The starting design was a helical minibinder of 75 residues, modelled against an autolysin sequence from Clostridium neonatale, possibly a single domain of the protein. It lay with its second and fourth helices across a surface rich in aromatic side chains. All structures and binding effects described here were computed rather than measured.

Target sequence: MQTGWIKDNERWYFLSQSGDMKTGWQYIDGAWYYLNEESDGYMGVMKTGWVYTGGKWYLLSESGKMNTGWIQDNGKWYYLNENGSMAVNTTVDGYSIGAYGSLL

Starting binder sequence: QTFFEMLKDLAKTNPYMRNLLEMYENMMQMAKDAGDPEMIKEIEEAAEKAKNAKEFEREMMKLFKKMLQKEAESQ

Folding the sequences together gives this model.
Amino acid sequence: MQTGWIKDNERWYFLSQSGDMKTGWQYIDGAWYYLNEESDGYMGVMKTGWVYTGGKWYLLSESGKMNTGWIQDNGKWYYLNENGSMAVNTTVDGYSIGAYGSLL
Amino acid sequence: QTFFEMLKDLAKTNPYMRNLLEMYENMMQMAKDAGDPEMIKEIEEAAEKAKNAKEFEREMMKLFKKMLQKEAESQ
């Protein structure tokens, strides 16, 4: 019986101690991950990059970890709140963030 | 009846469809806040043309990434 992180066809999944595939937000080893909830043939696959869920945009690292704080992506700076959500139309640490989430 | 019209109904009871509709609405609000009428038009057109949920999601993600790139060029 496999448990924990598994890799199958270049995709990562997380299995509970009882071997059940996890989906959605999961706190694993001190970090948040988002595992695909869609019944699209890829259910349970660890997501990376920008994800929209629960009414918010999130940025997951290449290793799948949810980013918080100041992060640079594709040459632009963003601020991810403590819950991981992207800040828009606001000021953080004296810096202005635009409607599209990037540092102005 | 377009998929987008169906999406509005399906979102009332289906969490995945609700998430797609909310993504669309969030992106529209971002474009309005940015004063970006071209992006508003692109989002509306993509939503109306999508034939199913996967196509809708893929097109919304494509436009979101385009929005992220546009802010450096806003004038």

From helix 2, the binder's Met23, Asn26 and Met27 met the target's Tyr52 and Trp57, while Met30, Ala34 and the adjoining Asp36 gathered around the target's Tyr100. From helix 4, Met61, Phe64 and Leu68 covered the target's Trp50 and its neighbours Trp57, Tyr78 and Met86. The target's Glu38, Asp40 and Lys76 offered charges at the margins. Each variant was made from the current lead and compared with it.

The first substitution was glutamate 71 to aspartate, in the binder's tail, where the glutamate only grazed the target's Lys76 and Tyr100. Scoring it suggested better binding. Asp71 formed a salt bridge with Lys76, perhaps because the shorter side chain held its carboxylate in a more suitable place. This variant became the current lead.

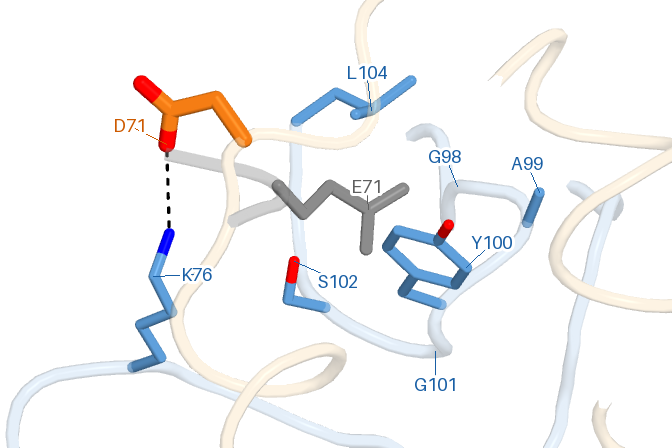
Glutamate 71 to aspartate near the target's Lys76 and Tyr100, with the old side chain gray, the new one orange and target residues blue. In every panel, a dashed line is a polar contact in that particular model; only those that persist from model to model count as bonds in the text.

Lysine 54 to arginine altered a helix 4 residue that, in this lead, brushed the target's Asp40 and Tyr42. Judged against the lead, it conferred essentially no change in predicted binding. The arginine barely reached Asp40, apparently trading one loosely engaged positive charge for another, and it was not kept.

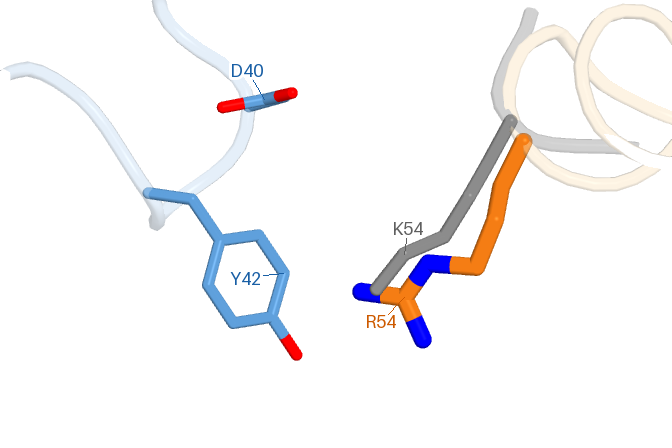
Lysine 54 to arginine beside the target's Asp40 and Tyr42.

The next variant combined tyrosine 16 to glutamate, lysine 54 to tyrosine and phenylalanine 64 to tyrosine. Tyr16 had rested on the target's Glu38, Lys54 near Asp40 and Tyr42, and Phe64 on Trp50, Trp57 and Met86. With these installed, the binder was predicted to be far inferior, and it could not be placed reliably. An acid facing Glu38, a lost positive charge near Asp40 and a hydroxyl in a hydrophobic patch were all plausible liabilities, but they could not be separated.

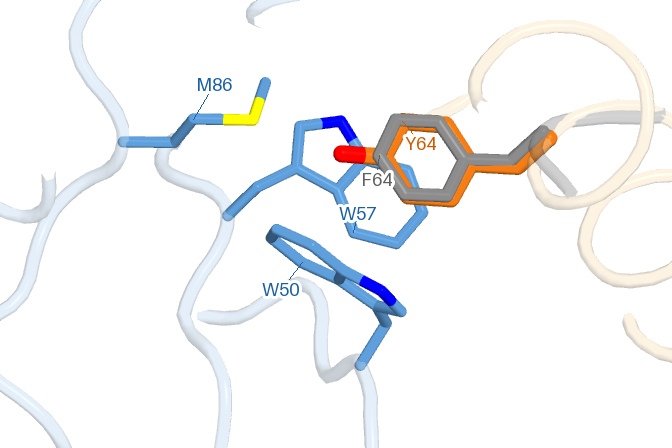
Phenylalanine 64 to tyrosine among the target's Trp50, Trp57 and Met86.

Glutamate 22 to aspartate came with alanine 34 to valine and alanine 72 to leucine. Glu22 had lain against the target's Tyr52, hydrogen bonding through its backbone, and both alanines had touched Tyr100. Scoring the set suggested poorer binding. Those contacts survived, Val34 also reached the target's Ala99, and the backbone of binder Lys70 bonded to Lys76, but binder Asp33 lost its hydrogen bond to Asn89. Added bulk around Tyr100 may have shifted the fit, though the contacts gave no clear explanation.

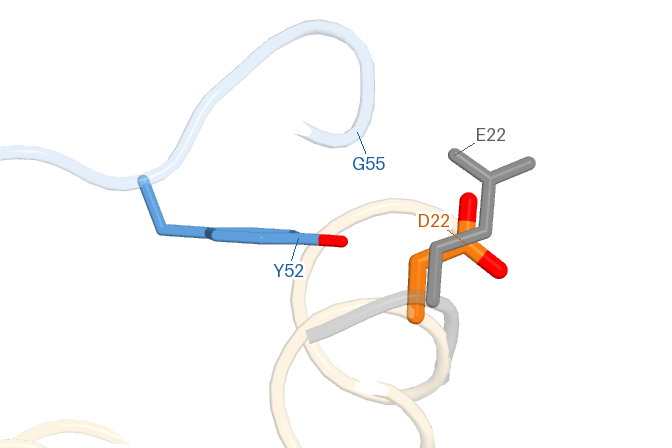
Glutamate 22 to aspartate beside the target's Tyr52 and Gly55.

Phenylalanine 64 to proline replaced, by itself, the ring lying on the target's Trp50, Trp57 and Met86. Against the current lead, it conferred greatly diminished predicted binding, with no dependable docking arrangement. Proline removes a broad aromatic face and also lacks the amide hydrogen a helix needs, so both packing and helix 4 itself probably suffered.

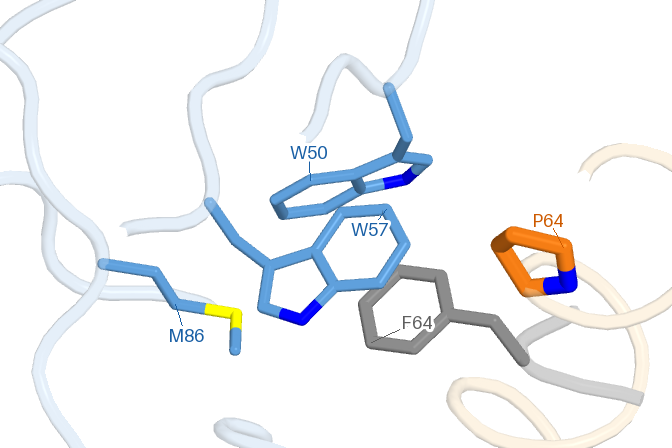
Phenylalanine 64 to proline at the target's Trp50, Trp57 and Met86.

Tyrosine 16 to serine, aspartate 33 to alanine and leucine 68 to methionine were tested together. Tyr16 had contacted the target's Glu38 and Asp33 had hydrogen bonded to Asn89, while Leu68 had sat on Trp50 and Tyr78, its backbone bonded to the latter. With all three in place, the modelled binder proved inferior. Ser16 hydrogen bonded to Glu38, and Ala33 only skimmed Asn89 and Ala99. Met68 extended to Met86 and Tyr100, and its backbone bond moved to Lys76. The wider reach may not have repaid the loss of a tyrosine ring or of leucine's compact fit.

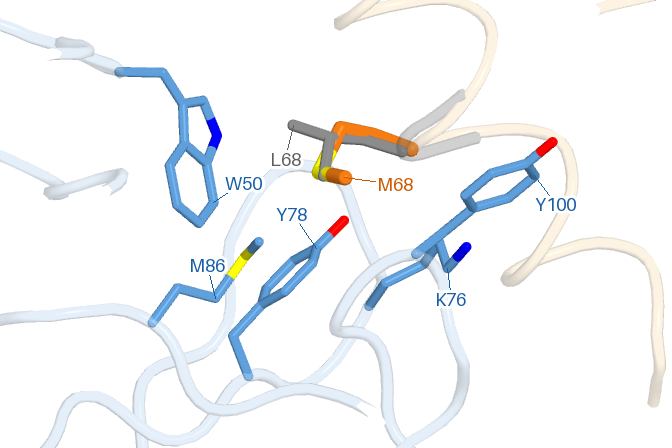
Leucine 68 to methionine among the target's Trp50, Lys76, Tyr78, Met86 and Tyr100.

Another variant carried asparagine 26 to threonine, leucine 68 to glutamine and glutamine 69 to methionine. Asn26 had packed against the target's Tyr52 and hydrogen bonded to Trp57, Leu68 had covered Trp50 and Tyr78, and Gln69 had touched Asn74. Scoring pointed to poorer binding. Thr26 bonded to Tyr52 instead of Trp57, Gln68 stayed on the two rings without the backbone bond to Tyr78, and Met69 scarcely met Lys76. Binder Asn19 and Ala72 gained packing on Tyr52 and Lys76, respectively. The lost bonds, or a polar amide on an aromatic surface, could have outweighed those gains.

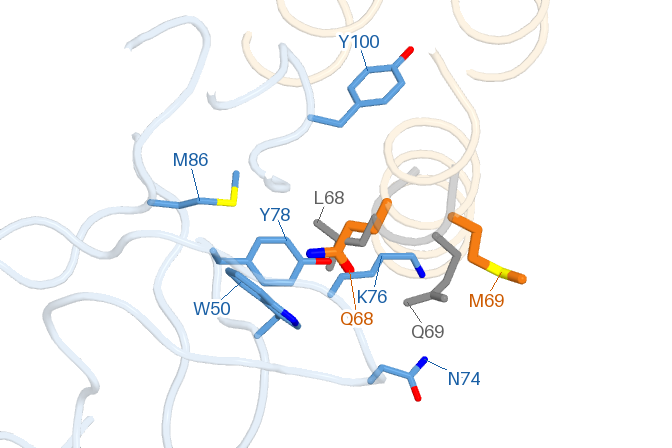
Leucine 68 to glutamine and glutamine 69 to methionine near the target's Trp50, Asn74, Lys76 and Tyr78.

Lysine 70 to alanine trimmed a tail residue that leaned on the target's Tyr100. Relative to the lead, it left predicted binding about the same. Ala70 still touched Tyr100 and added a backbone hydrogen bond to Lys76, so the lysine's length and charge seemed dispensable. The lead stayed as it was.

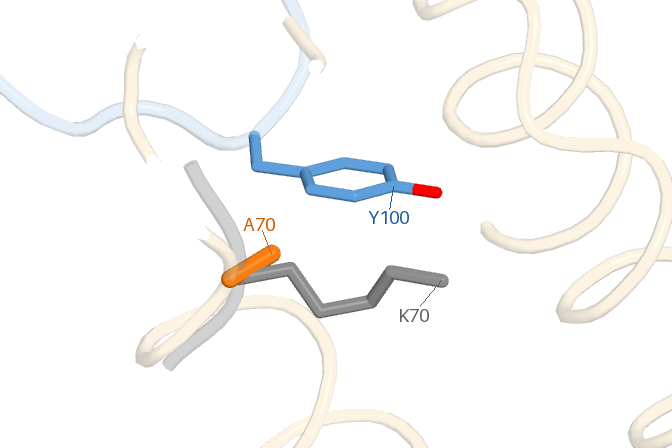
Lysine 70 to alanine next to the target's Tyr100.

Asparagine 19 to histidine was joined by lysine 54 to arginine and glutamate 73 to alanine. Asn19 had hydrogen bonded to the backbone of the target's Tyr52, Lys54 had brushed Asp40 and Tyr42, and Glu73 had made no lasting contact. With these installed, the binder was expected to be superior. His19 hydrogen bonded to Glu38 and packed on both it and Tyr52, Arg54 bonded to and lay against Tyr42, and Ala73 grazed Leu104. Binder Tyr16 also reached Asp40, while Glu22 lost its packing on Tyr52. A ring that can donate a hydrogen bond plausibly suits a site between an acid and a tyrosine. Arginine alone had been neutral, so the gain presumably involved the other substitutions. All three were carried forward.

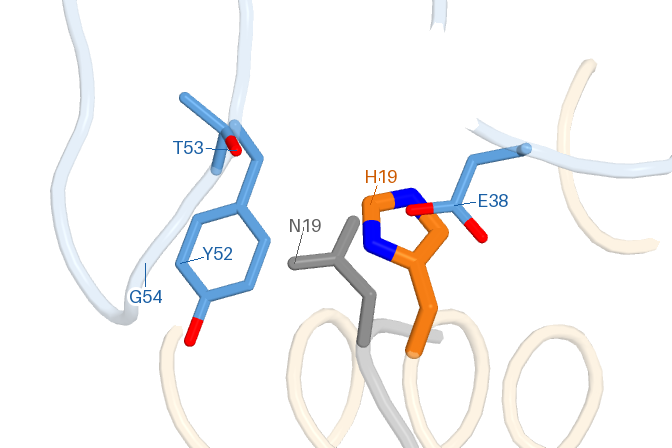
Asparagine 19 to histidine by the target's Glu38 and Tyr52.

Histidine 19 to arginine was then combined with methionine 67 to phenylalanine and leucine 68 to phenylalanine. His19 had spanned the target's Glu38 and Tyr52, Met67 had lain on Tyr100, and Leu68 on Trp50 and Tyr78. Scoring suggested much poorer binding, and no trustworthy complex emerged. Two adjacent rigid rings may have crowded the target's aromatics, although the arginine could also have been responsible.

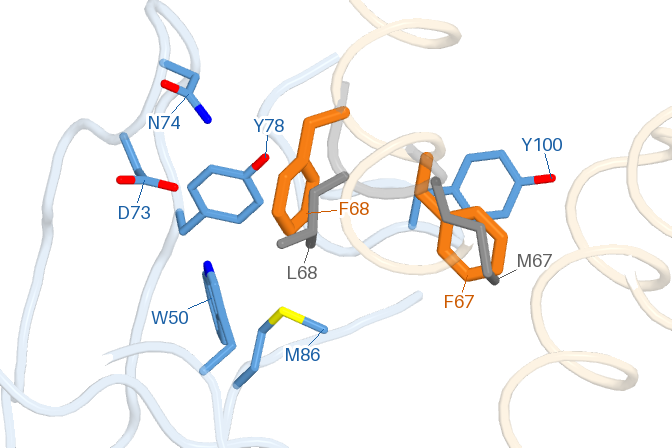
Methionine 67 and leucine 68, each to phenylalanine, near the target's Trp50, Tyr78, Met86 and Tyr100.

The following variant introduced methionine 6 to lysine, methionine 27 to arginine and aspartate 33 to alanine. Met6, in helix 1, had no consistent target contact, Met27 rested on the target's Trp57, and Asp33 by now only skimmed Asn89 and Ala99. Judged against the lead, the set conferred sharply diminished predicted binding and left the binder's placement uncertain. A charge at position 27 might disrupt the hydrophobic packing on Trp57, and one at position 6 might unsettle the binder's own fold.

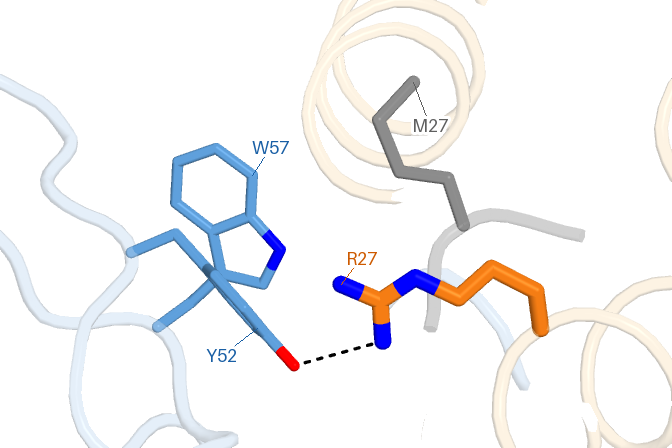
Methionine 27 to arginine near the target's Tyr52 and Trp57.

Methionine 23 to leucine changed a single helix 2 residue packed against the target's Tyr52 and Trp57. With leucine there, the binder was predicted to be inferior. Leu23 touched both rings, but binder Glu22 lost its backbone bond to Tyr52 and binder Ala31 lost a contact with Tyr100. The branched side chain probably seated the helix slightly differently from the slender, flexible methionine.

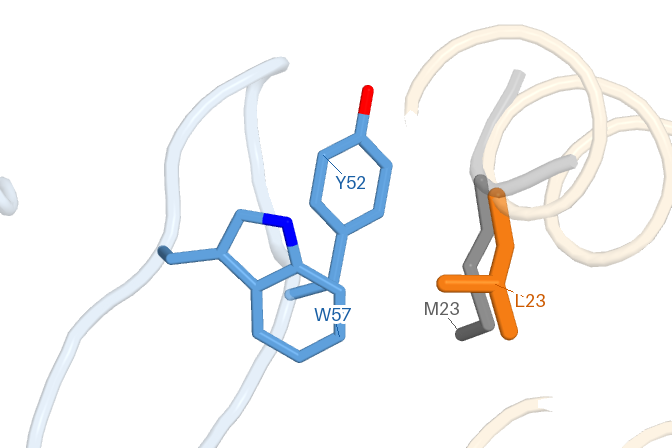
Methionine 23 to leucine against the target's Tyr52 and Trp57.

Aspartate 33 to alanine was next tried alone, removing a carboxylate in marginal contact with the target's Asn89 and Ala99. Scoring suggested essentially unchanged binding. Ala33 was equally peripheral, binder Arg54 gained a hydrogen bond to the backbone of Asp40, and Ala31 slipped off Tyr100. The substitution was not adopted, but its neutrality implied that the two earlier variants containing it had suffered mainly from their other changes.

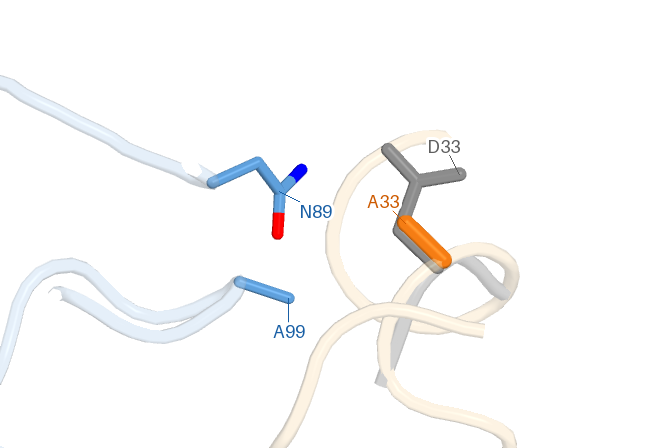
Aspartate 33 to alanine beside the target's Asn89 and Ala99.

Methionine 27 to alanine cut back a side chain lying on the target's Trp57. Compared with the current lead, it conferred diminished predicted binding. Ala27 made no steady contact, and the binder also lost the packing of Met23 on Trp57, Met61 on Trp50 and Ala31 on Tyr100. Met27 thus appeared to support a cluster of methionines spanning both helices.

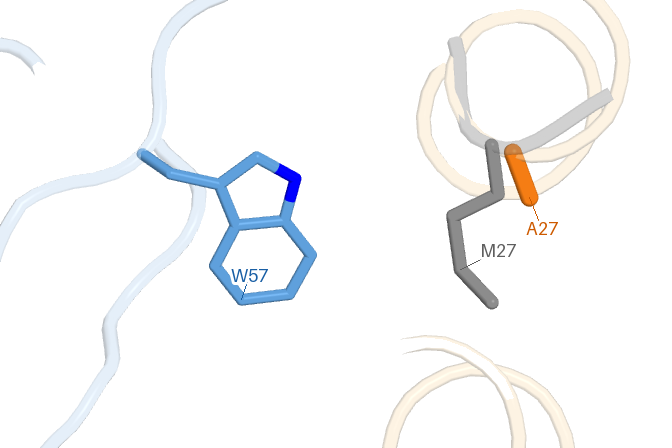
Methionine 27 to alanine opposite the target's Trp57.

Methionine 67 to tryptophan replaced the helix 4 side chain resting on the target's Tyr100. With it installed, the modelled binder proved far inferior and found no convincing position. The indole was probably too large and rigid for the space, a reading consistent with the earlier variant carrying phenylalanine here.

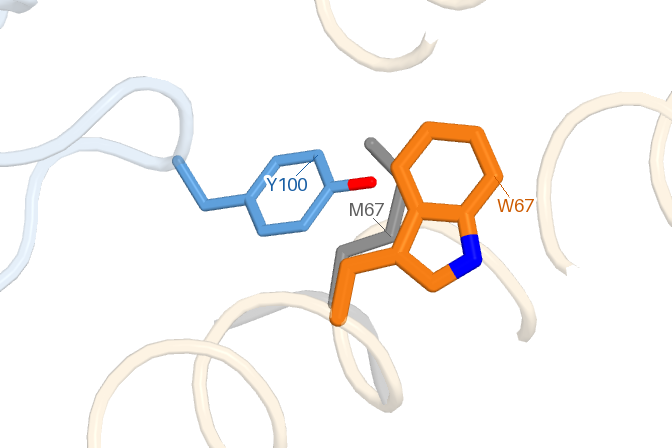
Methionine 67 to tryptophan at the target's Tyr100.

Proline 15 to serine, aspartate 33 to alanine and methionine 39 to isoleucine all involved fringe positions. Pro15 in helix 2 had grazed the target's Glu38, Asp33 had skimmed Asn89 and Ala99, and Met39 in helix 3 had brushed Tyr100. Scoring the combination suggested better binding. The replacements touched the same residues just as lightly, while binder Asp71 recovered its salt bridge to Lys76, which had lapsed, and Ala31 left Tyr100. These contacts did little to explain the gain, which may have come from subtle adjustments within the binder. This variant became the current lead.

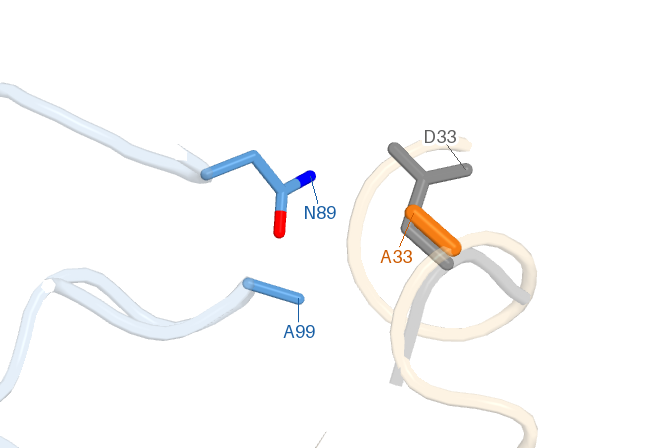
Aspartate 33 to alanine near the target's Asn89 and Ala99.

Alanine 31 to proline was combined with arginine 54 to lysine and glutamate 57 to isoleucine. Ala31 had barely met the target's Tyr100, Arg54 had hydrogen bonded to Tyr42 and the backbone of Asp40, and Glu57 had sat near the like charge of Asp40. Judged against the lead, the set conferred greatly diminished predicted binding. Pro31 packed on Tyr100, but binder Asp36 lost its packing there, and neither Lys54 nor Ile57 held a contact. Proline may have distorted helix 2, and any relief of charge repulsion evidently did not offset the losses.

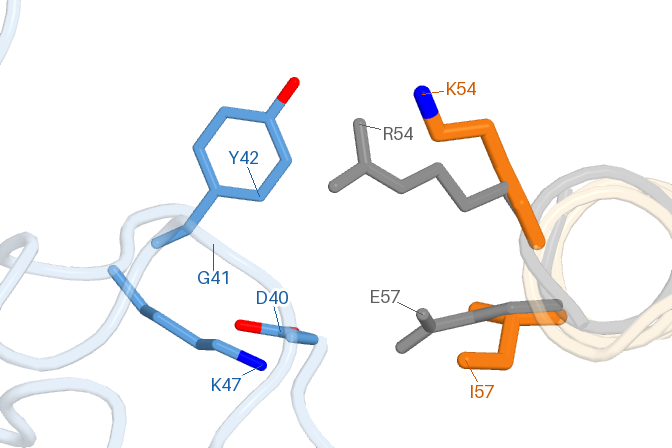
Arginine 54 to lysine and glutamate 57 to isoleucine near the target's Asp40, Tyr42 and Lys47.

The best design overall therefore carried Ser15, His19, Ala33, Ile39, Arg54, Asp71 and Ala73. It was predicted to bind far better than the starting design, with a confidently modelled interface.

Final binder sequence: QTFFEMLKDLAKTNSYMRHLLEMYENMMQMAKAAGDPEIIKEIEEAAEKAKNAREFEREMMKLFKKMLQKDAASQ

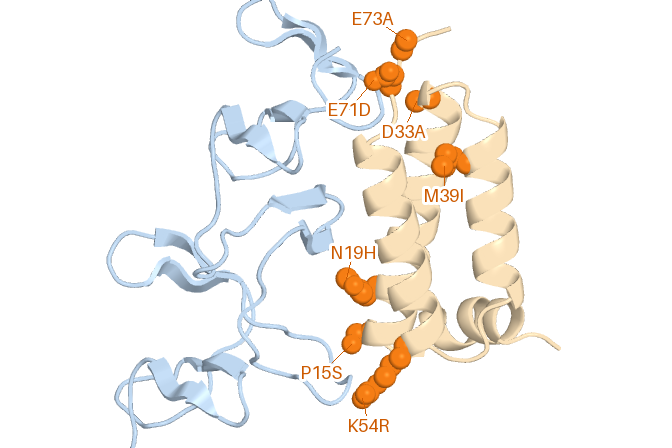
The whole final complex, with the target pale blue, the binder pale orange and the side chains that differ from the start shown as orange spheres.

The predictions favored a binder that covered this target's aromatic surface with closely fitted hydrophobic side chains. That meant flexible methionines at binder positions 23 and 27 over the target's Tyr52 and Trp57, phenylalanine at 64 over Trp50, Trp57 and Met86, and methionine at 67 against Tyr100. Leu68 on Trp50 and Tyr78, and Asn26 bonded to Trp57, also seemed worth keeping, though they were only changed in combinations. Binder Met30, Asp36 and Met61 contributed contacts but were never varied.

At the rim, the predictions favored a short acid at binder position 71 for the target's Lys76 and, as part of a joint change, histidine at 19 for Glu38 and Tyr52 with arginine at 54 for Asp40 and Tyr42. Positions 33 and 70 tolerated alanine. The models argued against branching at 23, truncation at 27, a bulky ring at 67 and proline within the contact stretches of the helices and, less directly, against charged or polar replacements in the hydrophobic centre.